Our target was GrpE from Roseibium, a nucleotide exchange factor, or possibly just one domain of that protein. The site was an almost entirely helical surface, where leucines and aromatic rings lay among charged side chains.

The target sequence was: MTEAEFATDLAGLFVDYWKLARGSARAADLLQEADSKRLLSQVKYATRQLNEYAERYGFRIVEFDGLAFEPGMAASADNADDFEDEELLVVTRTIEPAIVYDMRVIRTGRVVVAHKNS

The starting binder was: MKKKKKRKEKKKKKEKEDLKELLEEIKEFIEIVKEAIKKLDPKARRELEKELSEAEEKLYKIKKR

Predicted structure:
């Protein structure tokens, strides 16, 4: 198995783990205060560990929240069909981050967009 | 050239060791989340349970290699 093939598989794990951490943070908001605080602390730790490994070994985990949505961005918009091609859009939520490895996008992200002034 | 290759091999070995640690931390986090969400209603829990299952499957595939 090549290094590139392994990086691609690992990127998939990073995206799944990222999604789990973000979903867990949302779930924590539904728990009683003490349980919520404990889970959020674990989410914070998990996120830090992932980011530190990624940075150390040449991966970038790229989020798009709040950015203008432009052609050439390393993400596809799940709700793109709701808009015309010339509209000015912003990313309201990152569903999946993009993964960059060795200066290349090896996994594109997924986002939700809206009108810039909505 | 021999020195350069030896440094690359040492760096790869540490990378694998760091990865093993990360995988164990991911496994531990998955178990923490599973326990925490038992207190949620079934509808709120369902989406996260799917993400848990996907993360576990991917973790298993990576560890198998």
């Amino acid at each position: 198995m090549t290094e590139a093939e392994f990086a691609t598989d690992l990127a998939g794990l990073f995206v799944d783990y990222w999604k789990l951490a973000r979903g867990s943070a949302r779930a924590a908001d539904l728990l009683q205060e003490a349980d919520s605080k404990r889970l959020l602390s674990q989410v914070k730790y998990a996120t830090r560990q992932l980011n530190e490994y990624a940075e150390r070994y040449g991966f970038r985990i790229v989020e798009f929240d709040g950015l203008a949505f432009e052609p050439g961005m390393a993400a596809s918009a799940d709700n793109a069909d709701d808009f015309e091609d010339e509209e000015l859009l912003v990313v309201t939520r990152t569903i999946e981050p993009a993964i960059v490895y060795d200066m290349r996008v090896i996994r594109t992200g997924r986002v939700v967009v809206a009108h810039k002034n909505s | 050239m021999k020195k350069k290759k030896k440094r690359k091999e040492k760096k790869k070995k540490k990378e694998k060791e760091d990865l093993k640690e990360l995988l164990e931390e991911i496994k531990e986090f998955i178990e923490i989340v599973k326990e925490a969400i038992k207190k949620l209603d079934p509808k709120a829990r369902r989406e996260l349970e799917k993400e848990l299952s996907e993360a576990e499957e991917k973790l298993y595939k990576i560890k198998k290699r």

This minibinder had 65 residues and laid two helices, joined by a loop, against the site. Each round made one or more changes to the incumbent, the best design up to that point. Every structure came from computation, as did every verdict on whether binding rose, fell or held, and nothing was measured.

We begin with A55L, in the binder's second helix, and predicted affinity for this variant went up. The alanine had only grazed the target's Leu13, Asp16 and Leu20, whereas leucine settled against Asp16, Tyr17 and Leu20. The larger nonpolar side chain probably filled space that a methyl group had left empty. The binder's Val33 also met target Leu20, and contacts around target Tyr57 rearranged. This design became the incumbent.

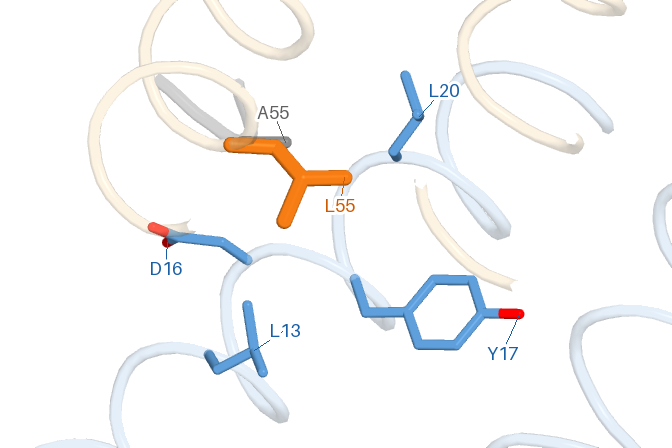
A55L beside target Leu13, Asp16, Tyr17 and Leu20, with the old side chain in gray, the new one in orange and target residues in blue. Each close-up shows one of several predicted models, with close polar atoms joined by dashes; the description keeps to bonds found in a majority of the models.

After K6G, in round two, the computed affinity for the target was about the same. This position, early in the first helix, made no lasting contact as either lysine or glycine. Glycine tends to destabilize helices, but no cost showed here, and the incumbent stayed.

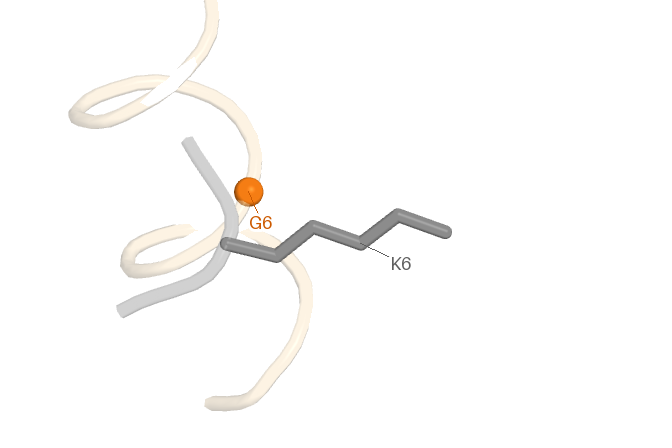
K6G, with no target residue close enough to be drawn.

Round three's L40A/L55M was expected to weaken binding by a large margin. In the binder's loop, Leu40 had rested on the target's Leu30 and Leu31, and alanine hardly reached Leu31. Methionine at 55 gained target Leu13 but let go of Leu20. Thinner hydrophobic packing at both places could explain the drop, though this round could not divide the blame. The pair was discarded.

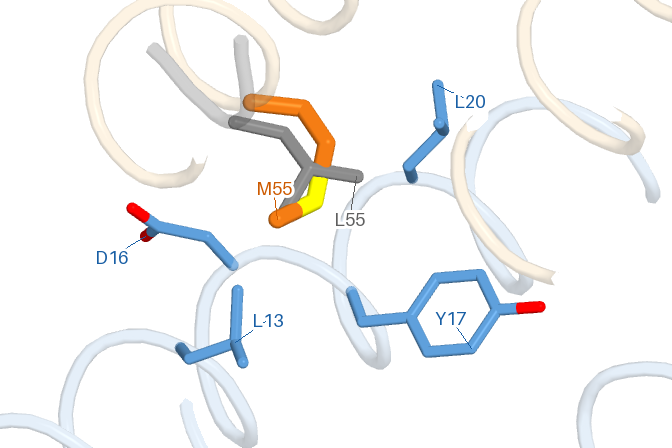
L55M, with target Leu13, Asp16, Tyr17 and Leu20.

Round four brought A44S/L55M, and predicted affinity went down. Serine at 44, in the second helix, brushed target Leu30 just as alanine had. Methionine kept leucine's partners this time and added Leu13, while backbone hydrogen bonds to target Tyr57 disappeared. Perhaps flexible methionine fitted less snugly than leucine, or serine suited the helix less well. The steeper fall in round three hinted that Leu40 mattered, and we kept the incumbent.

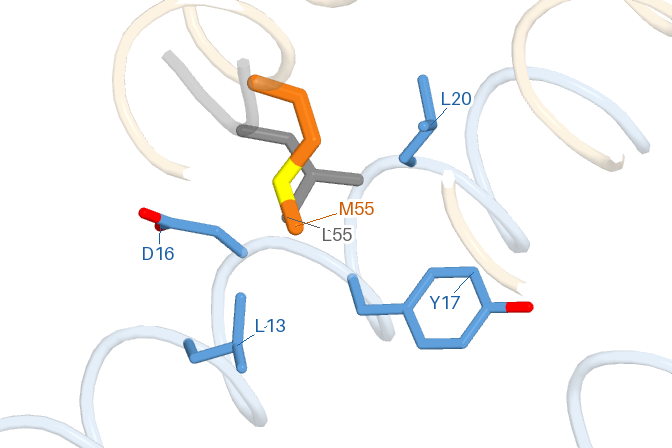
L55M among target Leu13, Asp16, Tyr17 and Leu20.

After L48Y, in round five, the modelled affinity was lower. Leu48, in the second helix, had lain over the target's Gly23, Ser24 and Ala27. Tyrosine made a hydrogen bond to the backbone of Ala27 but lost Ser24, and the binder's Val33 and Glu51 lost packing too. Small target residues let a helix come close, so a bulky ring may have disturbed that fit. Leucine stayed.

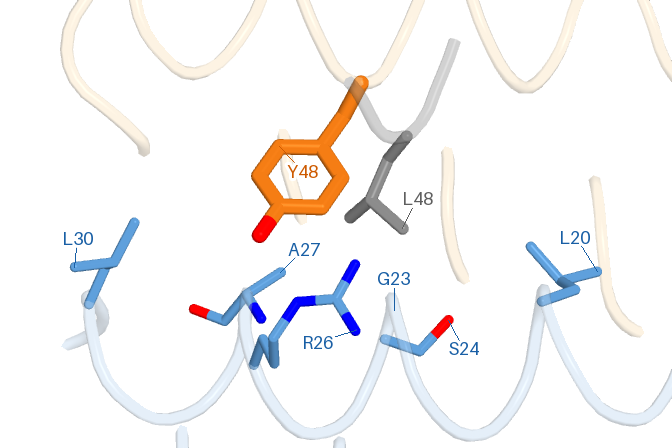
L48Y facing target Leu20, Gly23, Ser24, Arg26, Ala27 and Leu30.

E15A/E47D, in round six, was expected to leave binding much as it was. In the first helix, position 15 traded a backbone hydrogen bond with target Tyr57 for packing against it. In the second, shortening Glu47 removed a faint touch on target Arg26. Neither glutamate seemed essential, and the incumbent held.

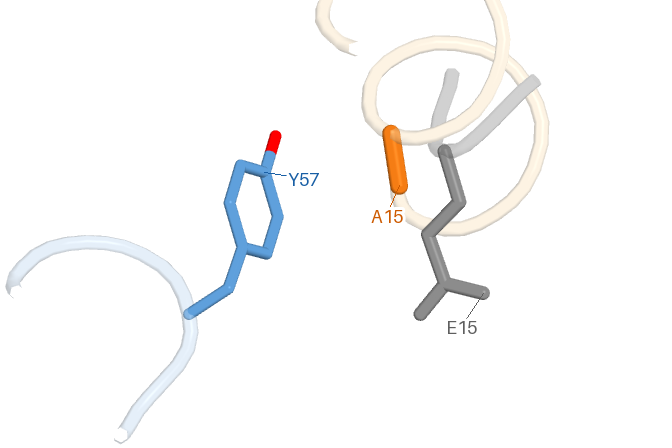
E15A next to target Tyr57.

Predicted affinity for round seven's K10F variant stayed about the same. Neither lysine nor phenylalanine at this early first-helix position held on to the target. A hydrophobic ring offers little without a surface to bury itself against, and it was not kept.

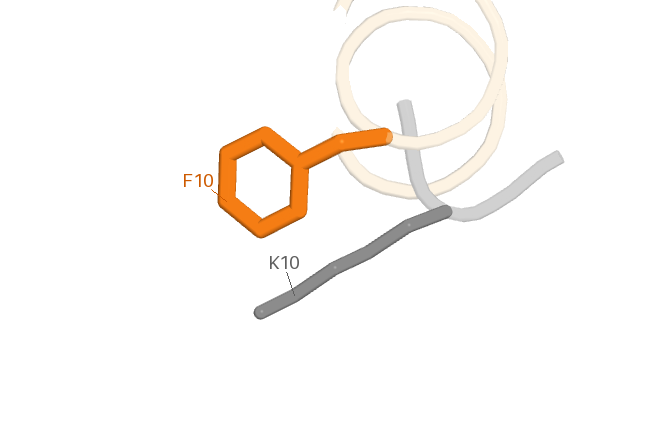
K10F, with no target residue near enough to show.

After E21Q, in round eight, the computed affinity was essentially unchanged. The binder's Glu21, in the first helix, had leaned on target Tyr53, and glutamine only skimmed it. Apparently neither that contact nor the negative charge counted for much. The incumbent remained.

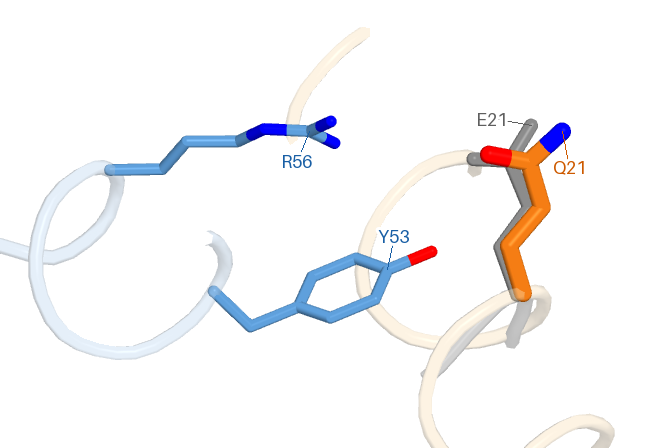
E21Q near target Tyr53 and Arg56.

Round nine's E21T/R65M was expected to make little difference to binding. Threonine also just skimmed target Tyr53. At the binder's C terminus, methionine lay against the target's Met1 and Asp9 but could not keep arginine's salt bridge to Asp9. The binder's Lys61 formed one instead, which may have compensated. We carried neither change forward.

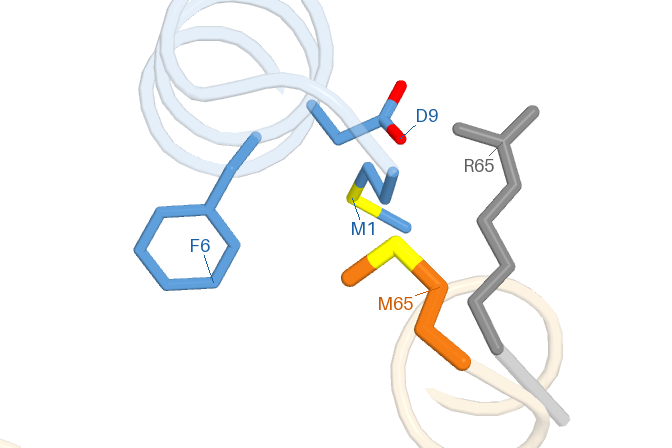
R65M with target Met1, Phe6 and Asp9.

Round ten tried F29W, and predicted affinity fell. Phe29, in the first helix, had nestled among the target's Tyr17, Leu20, Ala21, Gln42, Val43 and Ala46. Tryptophan kept them all and reached Ser24 as well, so its contacts alone did not explain the loss. My reading is that phenylalanine already filled this pocket and the larger ring fitted less comfortably. Phenylalanine stayed.

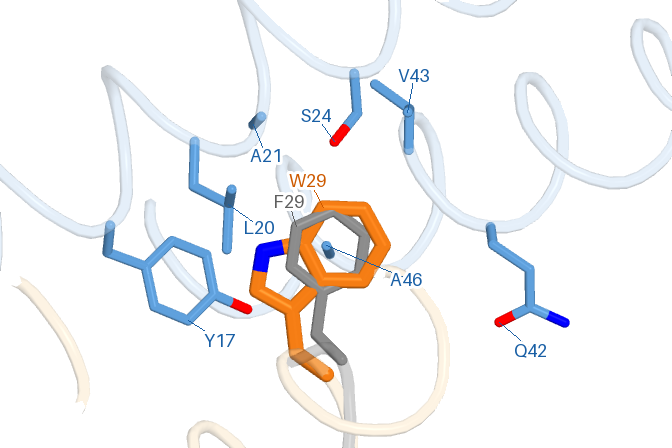
F29W amid target Tyr17, Leu20, Ala21, Ser24, Gln42, Val43 and Ala46.

After E47Y, in round eleven, the modelled affinity was much the same. Glutamate had hardly touched target Arg26, and tyrosine found no steady partner. Like the earlier aspartate, it suggested a position on the fringe of the interface, and the incumbent stood.

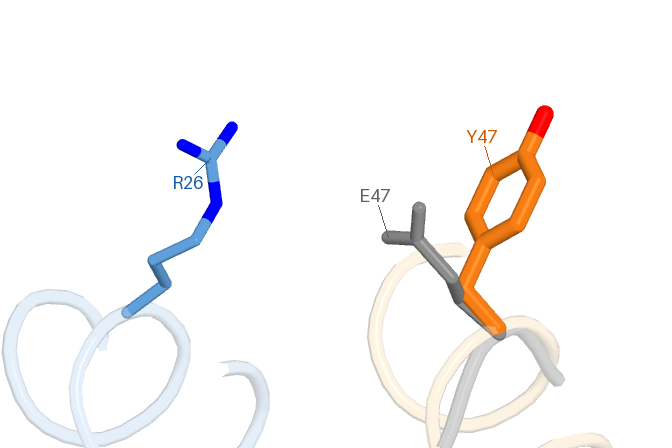
E47Y near target Arg26.

D18I/L22F, in round twelve, was expected to leave binding about level. Both positions lay in the first helix. Isoleucine gave up Asp18's salt bridge to target Arg56 and packed against Tyr53, Arg56 and Tyr57 instead. Phenylalanine retained Leu22's target partners, Phe14 and Tyr53, and added Leu13, Tyr17 and Leu50. Extra packing and a lost charge pair might have cancelled, or both might have mattered little. The pair was set aside.

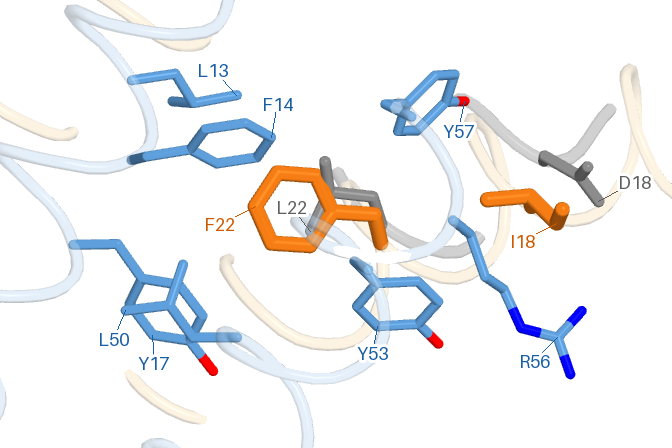
D18I/L22F against target Leu13, Phe14, Tyr17, Leu50, Tyr53, Arg56 and Tyr57.

Predicted affinity for round thirteen's E21K variant did not really move. Lysine made only glancing contact with target Tyr53, as glutamine and threonine had. Even reversing the charge seemed immaterial here, so the incumbent continued.

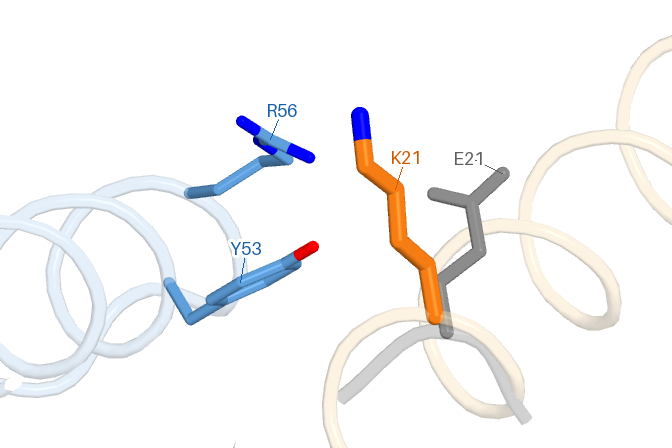
E21K beside target Tyr53 and Arg56.

After L22F/K58A, in round fourteen, the computed affinity was higher. Phenylalanine again extended beyond the target's Phe14 and Tyr53 to Tyr17 and Leu50, an aromatic and aliphatic patch well suited to a ring. In the second helix, alanine at 58 kept target Leu13 but lost lysine's contact with Gly12 and its salt bridge to Asp16.

The ring may have paid off now that the binder's Asp18 was intact, or the small, helix-friendly alanine may have eased the fit. Neither change was tested alone, so the credit belonged to the pair. Both joined Leu55 in the new incumbent.

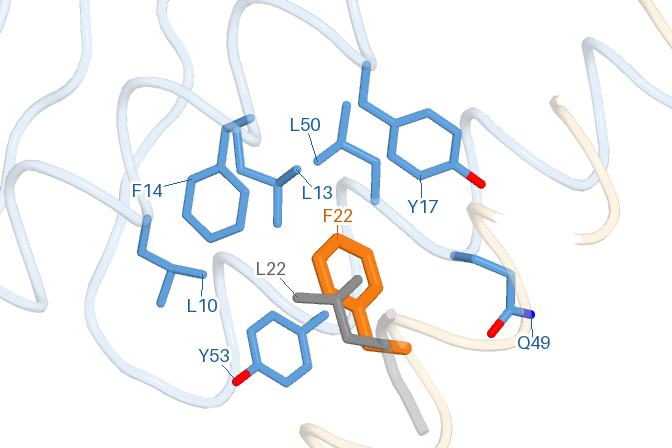
L22F with target Leu10, Leu13, Phe14, Tyr17, Gln49, Leu50 and Tyr53.

Round fifteen's I62V was expected to leave binding roughly as it was. Near the end of the second helix, valine kept isoleucine's contacts with the target's Asp9 and Leu10 and also met Leu13. Either branched nonpolar side chain appeared adequate, and isoleucine stayed.

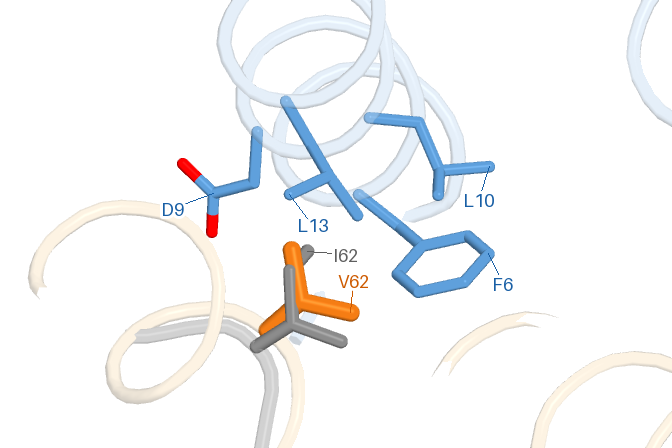
I62V facing target Phe6, Asp9, Leu10 and Leu13.

With E25Y/E54D, in round sixteen, predicted affinity held about steady. In the first helix, tyrosine replaced Glu25's hydrogen bond to target Tyr45 with broader packing across Tyr45 and Gln49. In the second, the shorter aspartate lost Glu54's salt bridge to target Lys19 while remaining near the like charge of Asp16. The exchange brought no evident gain and was not adopted.

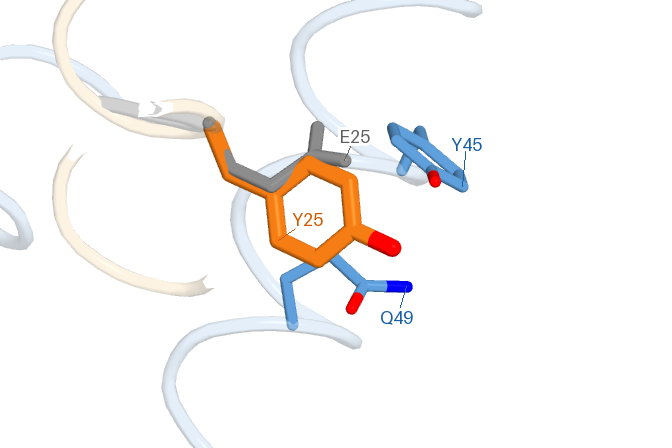
E25Y alongside target Tyr45 and Gln49.

After R65A, in round seventeen, the modelled affinity was about the same. In this incumbent, the terminal arginine simply rested on target Met1, while the binder's Lys61 paired with target Asp9. Alanine still touched Met1, so the long charged side chain seemed dispensable. The incumbent was retained.

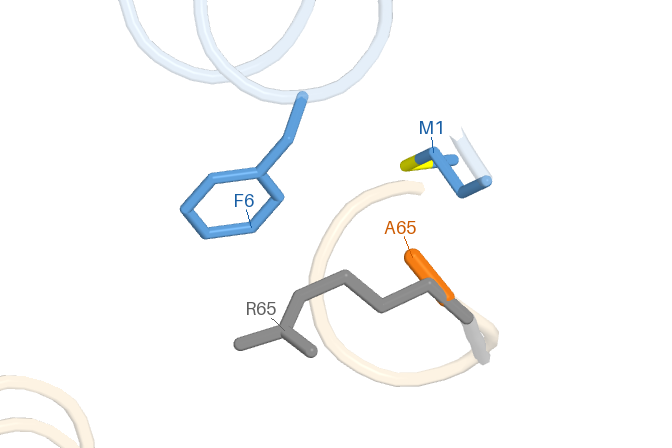
R65A near target Met1 and Phe6.

E51K/E54D, in round eighteen, was expected to have little effect on binding. Glu51, in the second helix, had brushed the target's Lys19, Leu20, Gly23 and Arg26, and lysine lay more firmly on Lys19 and Leu20. Aspartate at 54 again lacked the bridge to Lys19. Both pairs containing E54D had now come out level, suggesting that this bridge was worth little. We kept the glutamates.

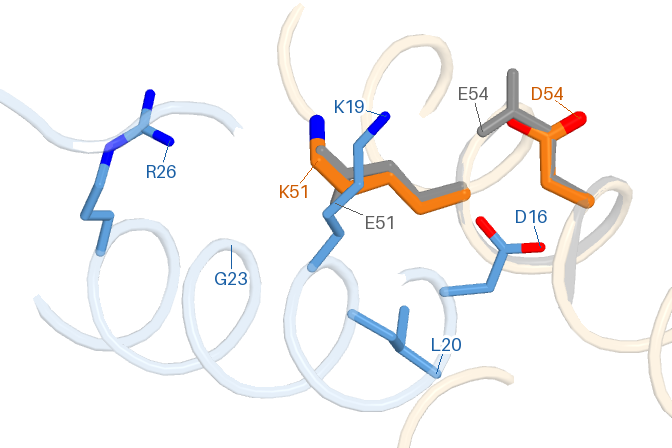
E51K/E54D with target Asp16, Lys19, Leu20, Gly23 and Arg26.

Predicted affinity for round nineteen's D18Q/R65M variant stayed about the same. Glutamine preserved Asp18's hydrogen bond to target Tyr57 and touched Arg56 without a salt bridge. The terminal methionine reached target Phe6 as well as Met1. Either that packing made up for the missing charge or the bridge had contributed little, which cautions against crediting it for round fourteen. The incumbent stood.

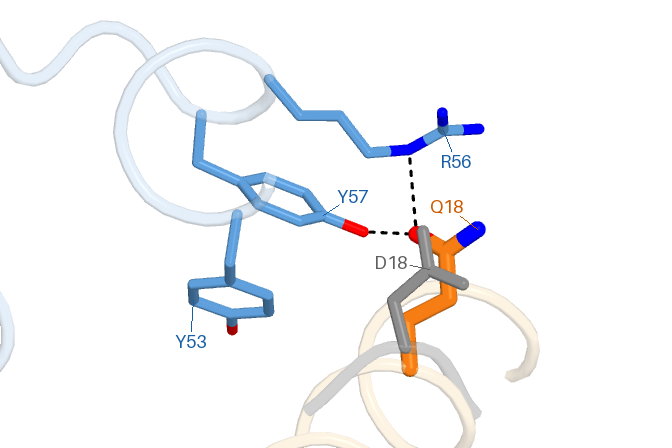
D18Q beside target Tyr53, Arg56 and Tyr57.

The best design overall was therefore L22F/A55L/K58A. Its predicted binding was far better than that of the starting design, and its interface was modelled with confidence.

Its sequence was: MKKKKKRKEKKKKKEKEDLKEFLEEIKEFIEIVKEAIKKLDPKARRELEKELSELEEALYKIKKR

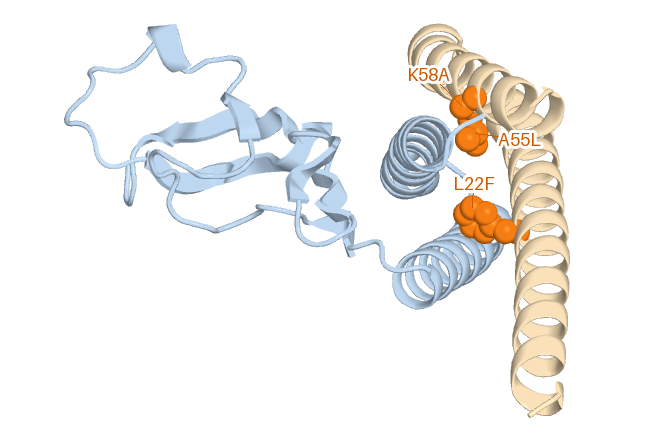
The whole final complex, with the target in pale blue, the binder in pale orange and side chains that differ from the start as orange spheres.

So what did this target want from a binder? The predictions favored well-fitted hydrophobic side chains at the heart of the interface. Leucine at binder position 55, against target Asp16, Tyr17 and Leu20, was the one improvement traced to a single change. Phenylalanine at 22, among target Phe14, Tyr17, Leu50 and Tyr53, was favored together with alanine at 58. The predictions also preferred phenylalanine at 29 in its pocket, leucine at 48 over target Gly23, and probably leucine at 40 against target Leu30 and Leu31. Position 62 accepted isoleucine or valine.

The edges were more forgiving. Changes at binder positions 6, 10, 21, 47 and 65 barely moved the predictions, and designs lacking individual salt bridges often held level. What the predictions discouraged was oversized rings at 29 and 48, and the pairs that put methionine at 55, above all when Leu40 was also cut back. They favored filling spare room with a side chain of the right size, and leaving snug places as they were.